Biochemist: The target is thiamine diphosphokinase from an unclassified Wolbachia, possibly just one domain of it: MPSIVTGITGGAIDHILQNINIFLSTGSIFYTPSPPMVGYTLQKGITHFFSLPKNTKISLLGIPRAQISTKGLKWELHLSNLAFPGKNSCFNRSLGNKVSVEVHSGICLAMIYLETVDDAARHHVRQVKK

The starting antibody Fv, numbered sequentially along its heavy (H:) and light (L:) chains, is: VH: EVQLVESGGGLVQPGGSLRLSCAASGYLFIMAAINWVRQAPGKGLEWVGDINFYFGVTNYNQNFKDRFTISRDKSKNTAYLQMNSLRAEDTAVYYCARTDNVVVGGELEYYWGQGTLVTVSS VL: DIQMTQSPSSLSASVGDRVTITCRASESSGDSRFSSLNWFQQKPGKAPKLLIYSTKYLQSGVPSRFSGSGSGTDFTLTISSLQPEDFATYYCHQLSIDLEAFGQGTKVEIK

Co-folded model of the target and the binder:
């Protein structure tokens, strides 16, 4: 059963980090209203596809580590090692075609920025259950 | 669970136009894509194109891009396939199918409608 | 332009048989790491049903007698012990960033 957790706006950074830790450990999808964005936990061994308008902001983070490859981004990754702490792909941009992200190993958090809070809230929140 | 209902099929003359609807009941995830897939009688499946429902971004099979247009109406939770300049070879059952192409909980959600028949003949 | 060719086009088999269906992409259109290969089952008069996603992962509710394997341009669906409900047509399906295609199908019939 998929799980979605609404984020904490204006919250303390340590609570934000702990919420992300919980999301990644449960395979959750999460949403924040400010800025409006949705986060996906991308699973190893699977290629994920996103159909995004041109110039959509997307960040890819390995937490704690991931090796990934991408297509459809302004700054492509090819068997690239991401890590927290370490190097990640923040504020990348979609090119207007489908974006693909393949996770070769580890855990990758994809954060996709949305147009408005109302649109995000209307299309997409599921409760996280433990 | 998401249910999809296609409608708008029927008999149309060559050169004519027809608009198919794919009404979704239930929640569409923000990355959900609605796909149009057709199947001619006795033949296999042929992908026509898709649309991301939230963003409205479309992708097309090159064979159809000049004659077919995919759109959606968010207020009606419905995707459309506009078919123009129809030919006999466009006769098929047209399915809509929904997937977000994101695996959650060890499952890739992929839901199909029941299909709607389009017959193109004189 | 991508074509997915399944082999065989049809086969006859008995309950309990091991069945193997292959799927080959006719075009090496780029890095296979940027694509996803799925398998669908379709019974007459019904919409297709997803069996296997991303080459080898079973969809929820799909019996363990189904398995998938492969890499590059060559992929296989295997049914380890055919059951009466498995008589159907099977399609491979490739999704990539700008291409999506189905194989022509493999009809599995009762012998």
């Amino acid at each position: 059963m998929p799980s979605i957790v609404t984020g904490i706006t204006g919250g303390a950074i340590d609570h934000i980090l702990q919420n992300i830790n919980i999301f990644l450990s449960t395979g959750s999808i999460f949403y924040t209203p400010s800025p409006p964005m949705v986060g996906y936990t991308l699973q190893k061994g699977i290629t994920h596809f996103f159909s995004l308008p041109k110039n959509t902001k997307i960040s890819l983070l390995g937490i704690p580590r991931a090796q990934i490859s991408t297509k459809g981004l302004k700054w492509e990754l090819h068997l690239s090692n991401l890590a927290f702490p370490g190097k990640n792909s923040c504020f990348n941009r979609s090119l207007g075609n489908k974006v693909s992200v393949e996770v070769h190993s580890g855990i990758c958090l994809a954060m996709i920025y949305l147009e408005t809070v109302d649109d995000a809230a209307r299309h997409h929140v599921r409760q996280v259950k433990k | 669970e998401v249910q999809l209902v296609e409608s708008g099929g029927g008999l149309v003359q060559p050169g004519g136009s027809l608009r198919l609807s794919c009404a979704a009941s239930g929640y569409l995830f923000i990355m959900a894509a609605i796909n149009w897939v057709r199947q001619a009688p006795g033949k296999g499946l042929e992908w026509v194109g898709d649309i991301n429902f939230y963003f409205g971004v479309t992708n097309y099979n090159q064979n159809f891009k000049d004659r077919f247009t995919i759109s959606r109406d968010k207020s009606k939770n419905t995707a459309y396939l506009q078919m123009n300049s129809l030919r006999a070879e466009d006769t098929a059952v047209y399915y809509c199918a929904r997937t977000d192409n994101v695996v959650v909980g060890g499952e890739l959600e992929y839901y199909w409608g029941q299909g709607t028949l389009v017959t193109v003949s004189s | 332009d991508i074509q997915m060719t399944q082999s065989p086009s049809s086969l006859s088999a008995s309950v309990g048989d091991r069945v193997t269906i292959t799927c080959r992409a006719s075009e090496s259109s780029g890095d296979s790491r940027f694509s996803s290969l799925n398998w669908f089952q379709q019974k007459p008069g019904k919409a297709p049903k997803l069996l296997i996603y991303s080459t080898k992962y079973l969809q929820s509710g799909v019996p363990s007698r189904f398995s998938g394997s492969g890499s590059g341009t060559d992929f296989t669906l295997t049914i380890s012990s055919l059951q009466p409900e498995d008589f159907a047509t099977y399609y491979c399906h490739q999704l990539s960033i700008d291409l999506e295609a189905f194989g022509q199908g493999t009809k599995v019939e009762i012998k």

Structural biologist: All the structures, and the effect of every change on binding, are computed rather than measured.

Biochemist: What does H:F29Y+H:I30L do in CDR-H1?

Structural biologist: Predicted binding is essentially unchanged. H:Phe29 lies against the target's Ile4, Ile29, Tyr40 and His124, whereas tyrosine shifts to Gln127 and Val128. H:Leu30 keeps Val38 but loses Leu114, His123 and a backbone hydrogen bond to His124. The loop seems able to repack, and the starting design remains the baseline.

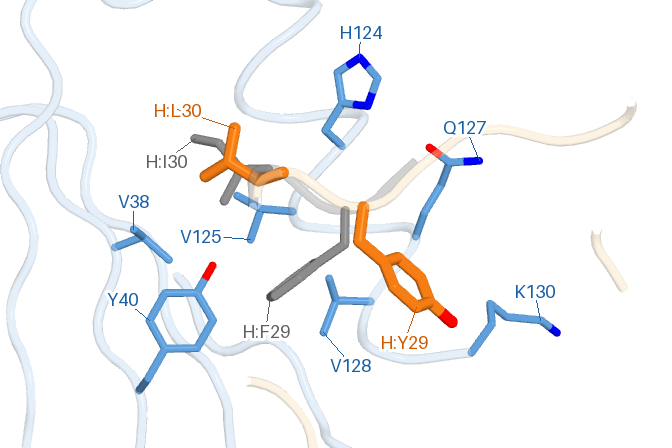
H:F29Y+H:I30L near target Tyr40, His124 and Val128, with old side chains gray, new ones orange and target residues blue. These views use one predicted model apiece and draw its polar contacts as dashes; a bond that most other predictions lack is treated as absent in the text.

Biochemist: And L:S54P, in CDR-L2?

Structural biologist: The calculation is indifferent. Serine and proline both merely graze the target's Ile46, so serine stays.

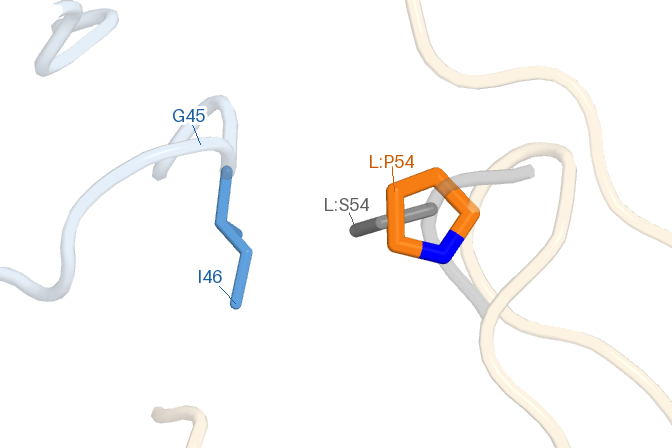
L:S54P beside target Gly45 and Ile46.

Biochemist: What about L:S96E, in CDR-L3?

Structural biologist: It is predicted to impair binding and is dropped. Glutamate might seem to suit the target's nearby Lys98, but like serine it only brushes that residue and Phe49, forming no salt bridge. The contacts don't explain the loss.

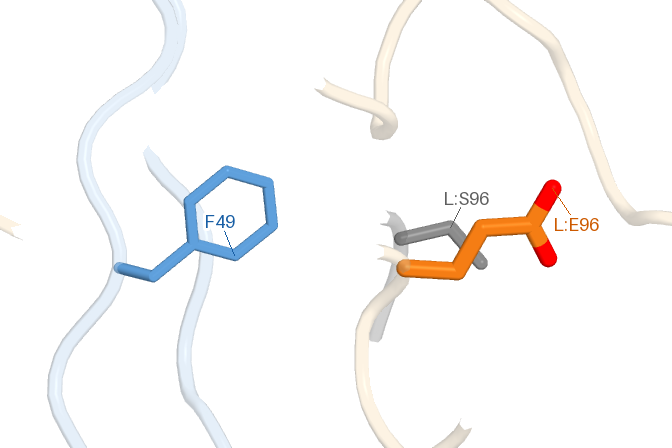
L:S96E beside target Phe49.

Biochemist: How does H:F55Q fare in CDR-H2?

Structural biologist: Predicted binding is far weaker. H:Phe55 rests on Leu52 and Pro53 in a target loop, and with glutamine the complex cannot be modelled reliably. A flexible, polar side chain is probably a poor cover for that nonpolar patch. Phenylalanine stays.

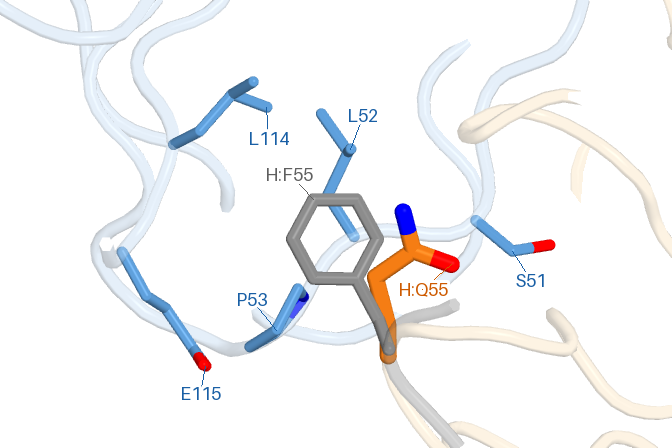
H:F55Q laid onto the baseline pose, near target Leu52, Pro53 and Leu114.

Biochemist: Does L:I97L matter in CDR-L3?

Structural biologist: It is predicted to be neutral. Isoleucine touches the target's Phe49 and Lys71, while leucine trades Phe49 for Lys98. Either shape apparently fits, and the baseline stands.

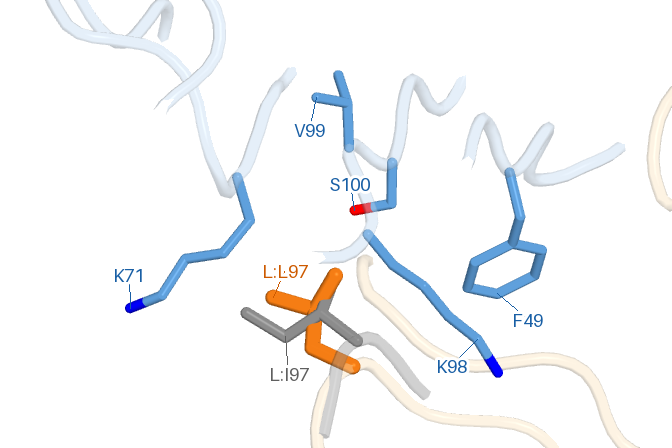
L:I97L among target Phe49, Lys71 and Lys98.

Biochemist: What happens with L:F34L, in CDR-L1?

Structural biologist: Predicted binding is stronger, making this the new baseline. Phenylalanine spans the target strand at Ser69, Thr70 and Lys71. Leucine keeps only Lys71, while L:Tyr57 gains contact with target Ile46. The light chain may settle differently, though the contacts offer no clear reason for the gain.

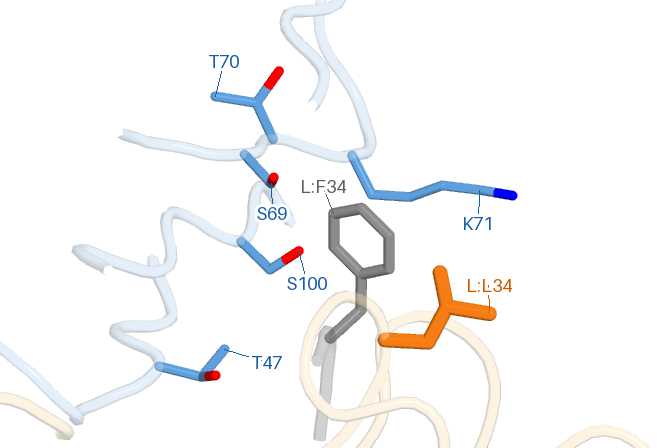
L:F34L beside target Ser69, Thr70 and Lys71.

Biochemist: And H:A33D, in CDR-H1?

Structural biologist: The calculation favors it, and it joins the baseline. Alanine makes no lasting contact, but aspartate hydrogen-bonds to the target's Ser51 and forms a salt bridge with Lys98. A short acidic side chain complements both hydroxyl and amine, which probably outweighs the lost salt bridge between H:Lys74 and target Asp119.

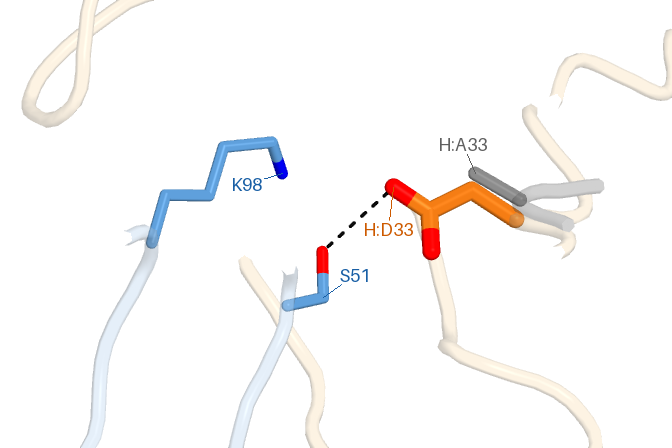
H:A33D with target Ser51 and Lys98.

Biochemist: What comes of H:V103F+H:Y111H, in CDR-H3?

Structural biologist: Predicted binding holds level. H:Phe103 extends valine's contact with target Ile46 to Gln43 and His48, while position 111 loses a glancing contact with Lys129. Elsewhere, H:Asp100 loses its salt bridge to target Arg126, so gains and losses may cancel. Neither change is kept.

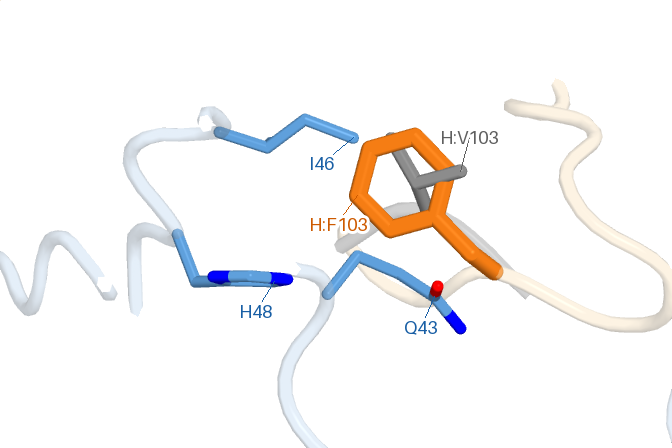
H:V103F with target Gln43, Ile46 and His48.

Biochemist: How about L:L95W, in CDR-L3?

Structural biologist: It is disfavored by the calculation. Leucine meets both Phe49 and Lys98 of the target, but tryptophan retains only Phe49. The indole may be too bulky for that space, so leucine stays.

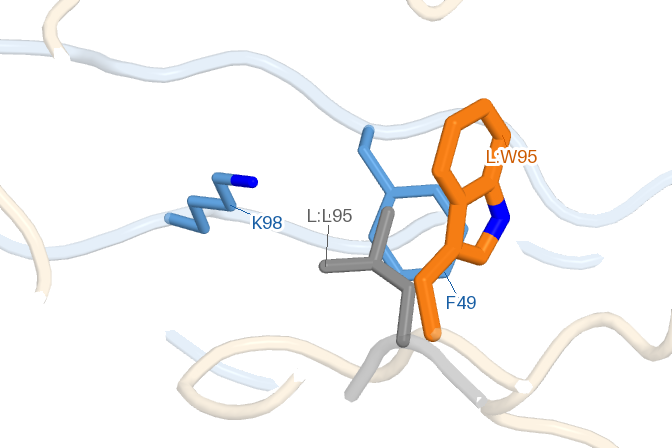
L:L95W beside target Phe49 and Lys98.

Biochemist: What if L:L34F puts the phenylalanine back?

Structural biologist: There is no appreciable predicted difference. In the present baseline, leucine reaches the target's Ser69, Thr70, Lys71 and Glu102, and phenylalanine covers all but Glu102. Leucine is retained, but its earlier advantage appears to depend on the rest of the binder.

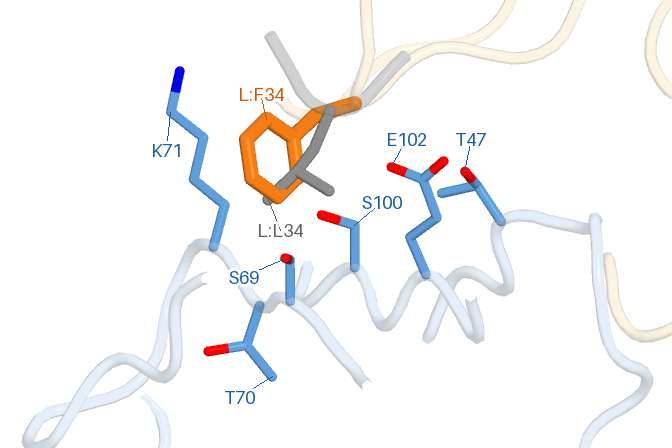
L:L34F near target Ser69, Thr70, Lys71 and Glu102.

Biochemist: What does H:F55D do?

Structural biologist: It is predicted to impair binding severely and is discarded. As with glutamine, no dependable binding arrangement emerges. A carboxylate is costly to strip of water and presumably cannot replace the ring against target Leu52 and Pro53.

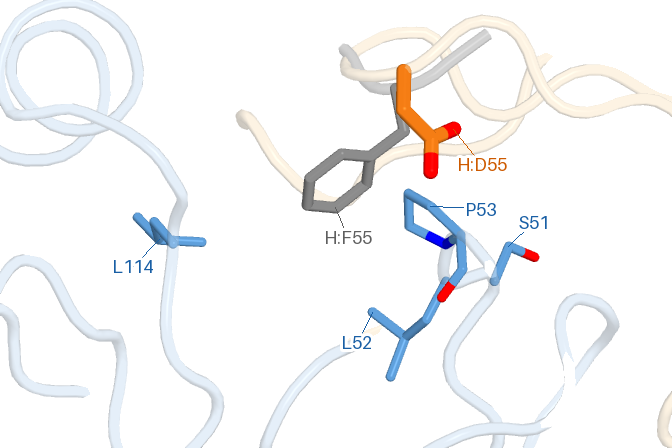
H:F55D laid onto the baseline pose, near target Leu52 and Pro53.

Biochemist: And H:F29L+L:S96R?

Structural biologist: The pair leaves predicted binding about where it is, so the baseline stands. H:Leu29 gives up the target's Ile29, Tyr40 and Arg126 for Val128. L:Arg96, like serine, just skims Phe49 and Lys98, though neighboring L:Ile97 gains a backbone hydrogen bond with Lys98.

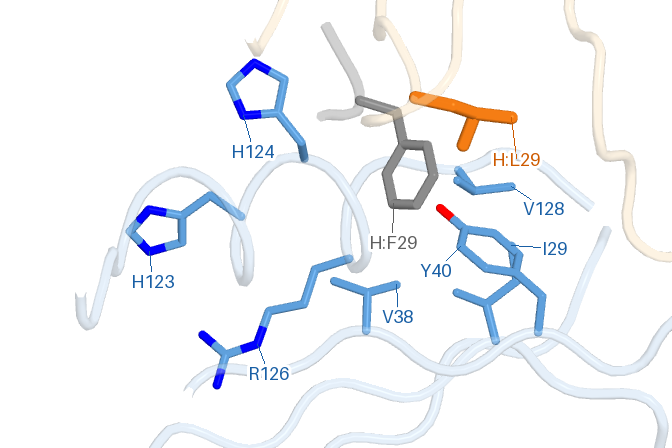
H:F29L near target Ile29, Tyr40, Arg126 and Val128.

Biochemist: How does H:F55V compare with the baseline?

Structural biologist: It is strongly disfavored by the calculation and is not kept. Valine holds on to target Pro53 but loses Leu52, and several CDR-H1 contacts disappear too. Taken with glutamine and aspartate, this suggests that the site needs a broad nonpolar surface, with hydrophobicity alone insufficient.

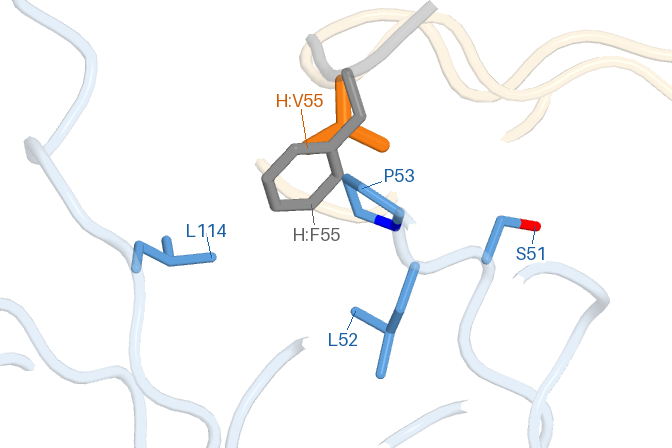
H:F55V beside target Leu52 and Pro53.

Biochemist: What about H:D33Y+H:E109Y?

Structural biologist: Predicted binding is weaker, and both are dropped. H:Tyr33 lies against target Phe50 and Ser51 and hydrogen-bonds to the Ser51 backbone, but forfeits the Lys98 salt bridge. In CDR-H3, H:Tyr109 exchanges salt bridges with the target's Arg126 and Lys129 for contacts with Met1 and Pro2. Lost charge pairing is a plausible cause, but neither change can be singled out.

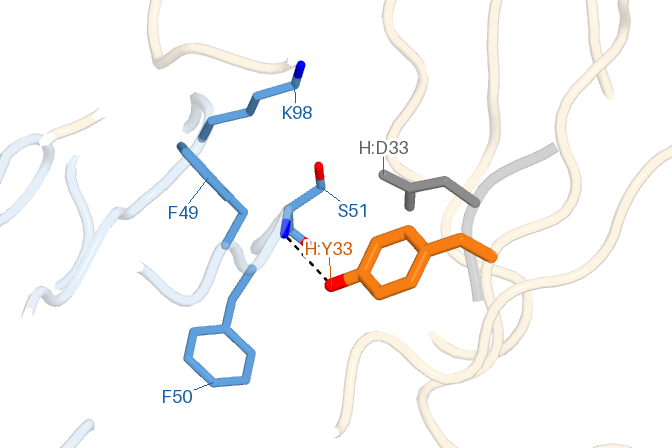
H:D33Y near target Phe50, Ser51 and Lys98.

Biochemist: What is the effect of H:R98P+L:S36G?

Structural biologist: Together they are predicted to impair binding, so the baseline is unchanged. Heavy position 98, at the base of CDR-H3, has no persistent target contact either way. In CDR-L1, glycine loses most of serine's contact with target Phe49, and L:Leu34 comes away from Ser69, Thr70 and Lys71. Either proline's rigidity or glycine's flexibility could disturb a loop.

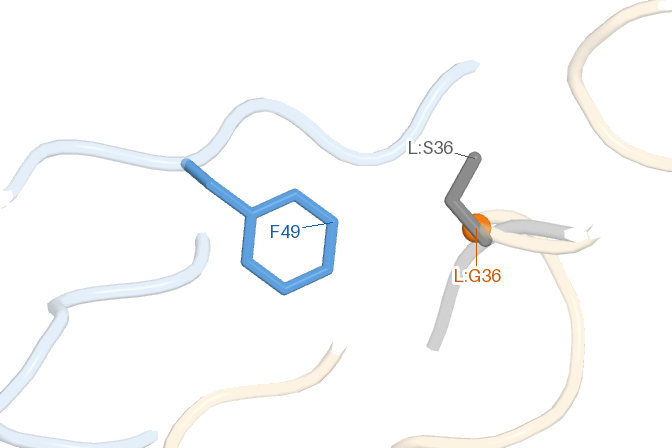
L:S36G beside target Phe49.

Biochemist: Does H:G106S alter anything in CDR-H3?

Structural biologist: Predicted binding is much the same. Neither residue consistently reaches the target, and a new backbone hydrogen bond from H:Val103 to target Gln43 brings no net benefit. Glycine stays.

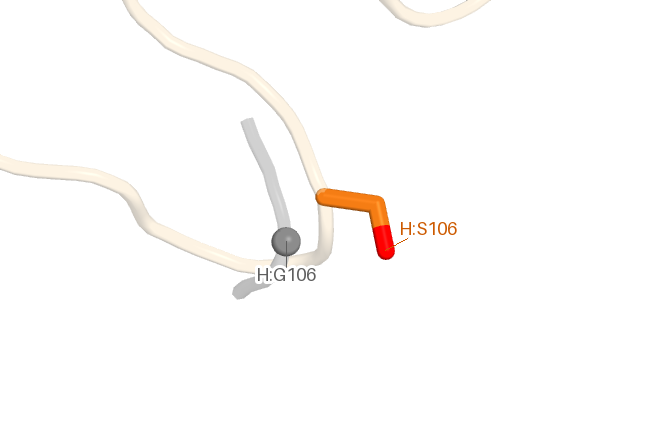
H:G106S, with no target residue close enough to be drawn.

Biochemist: And H:D100H+H:N101L, in the same loop?

Structural biologist: The pair is predicted to improve binding and becomes the baseline. H:His100 gives up aspartate's salt bridge with target Arg126, instead packing against Tyr40 and hydrogen-bonding to it. H:Leu101 keeps asparagine's contact with Phe49 and adds a backbone-to-backbone hydrogen bond there. H:Val102 and H:Val103 also engage target His48, and H:Val104 reaches Tyr40. The loop seems to fit the target's strands more closely, though the credit cannot be divided between the changes.

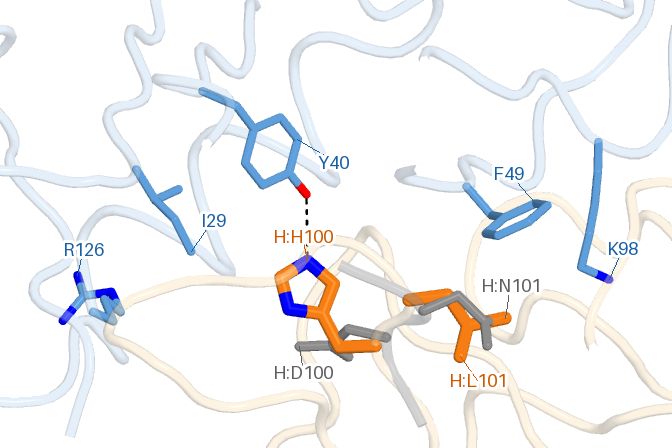
H:D100H+H:N101L near target Tyr40, Phe49 and Arg126.

Biochemist: Which design comes out best overall?

Structural biologist: The one carrying H:A33D+H:D100H+H:N101L+L:F34L, with a confidently modelled interface and far stronger predicted binding than the start: VH: EVQLVESGGGLVQPGGSLRLSCAASGYLFIMADINWVRQAPGKGLEWVGDINFYFGVTNYNQNFKDRFTISRDKSKNTAYLQMNSLRAEDTAVYYCARTHLVVVGGELEYYWGQGTLVTVSS VL: DIQMTQSPSSLSASVGDRVTITCRASESSGDSRLSSLNWFQQKPGKAPKLLIYSTKYLQSGVPSRFSGSGSGTDFTLTISSLQPEDFATYYCHQLSIDLEAFGQGTKVEIK

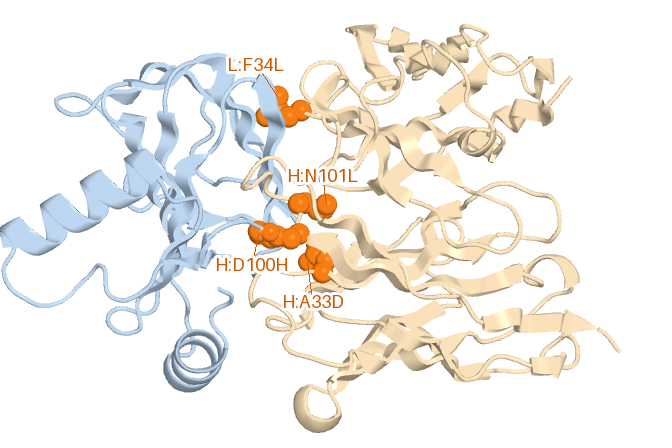
The final complex, with the target pale blue, the binder pale orange and side chains that differ from the start as orange spheres.

Biochemist: So what does this target want from a binder?

Structural biologist: The predictions favor nonpolar packing supported by well-placed polar groups. The clearest preference is for H:Phe55, which in the final model covers target Pro53 and Leu114. H:Met31 lies against Tyr40, Phe50 and Leu52, while H:Leu101, L:Leu95 and L:Ile97 surround Phe49.

Acidic side chains suit the target's Ser51 and Lys98: in the final model H:Asp33 hydrogen-bonds to the serine and H:Asp50 pairs with the lysine. In CDR-H3, histidine at 100 and leucine at 101 are favored together, with the ring on target Tyr40 and the loop's backbone bonded to His48 and Phe49. Light positions 34 and 97 tolerate the alternative nonpolar residues tried.

The calculation argues against small or polar replacements at heavy 55, tryptophan at light 95 and glutamate at light 96. It also disfavors replacing H:Asp33 and H:Glu109 together with tyrosines, and combining proline at heavy 98 with glycine at light 36.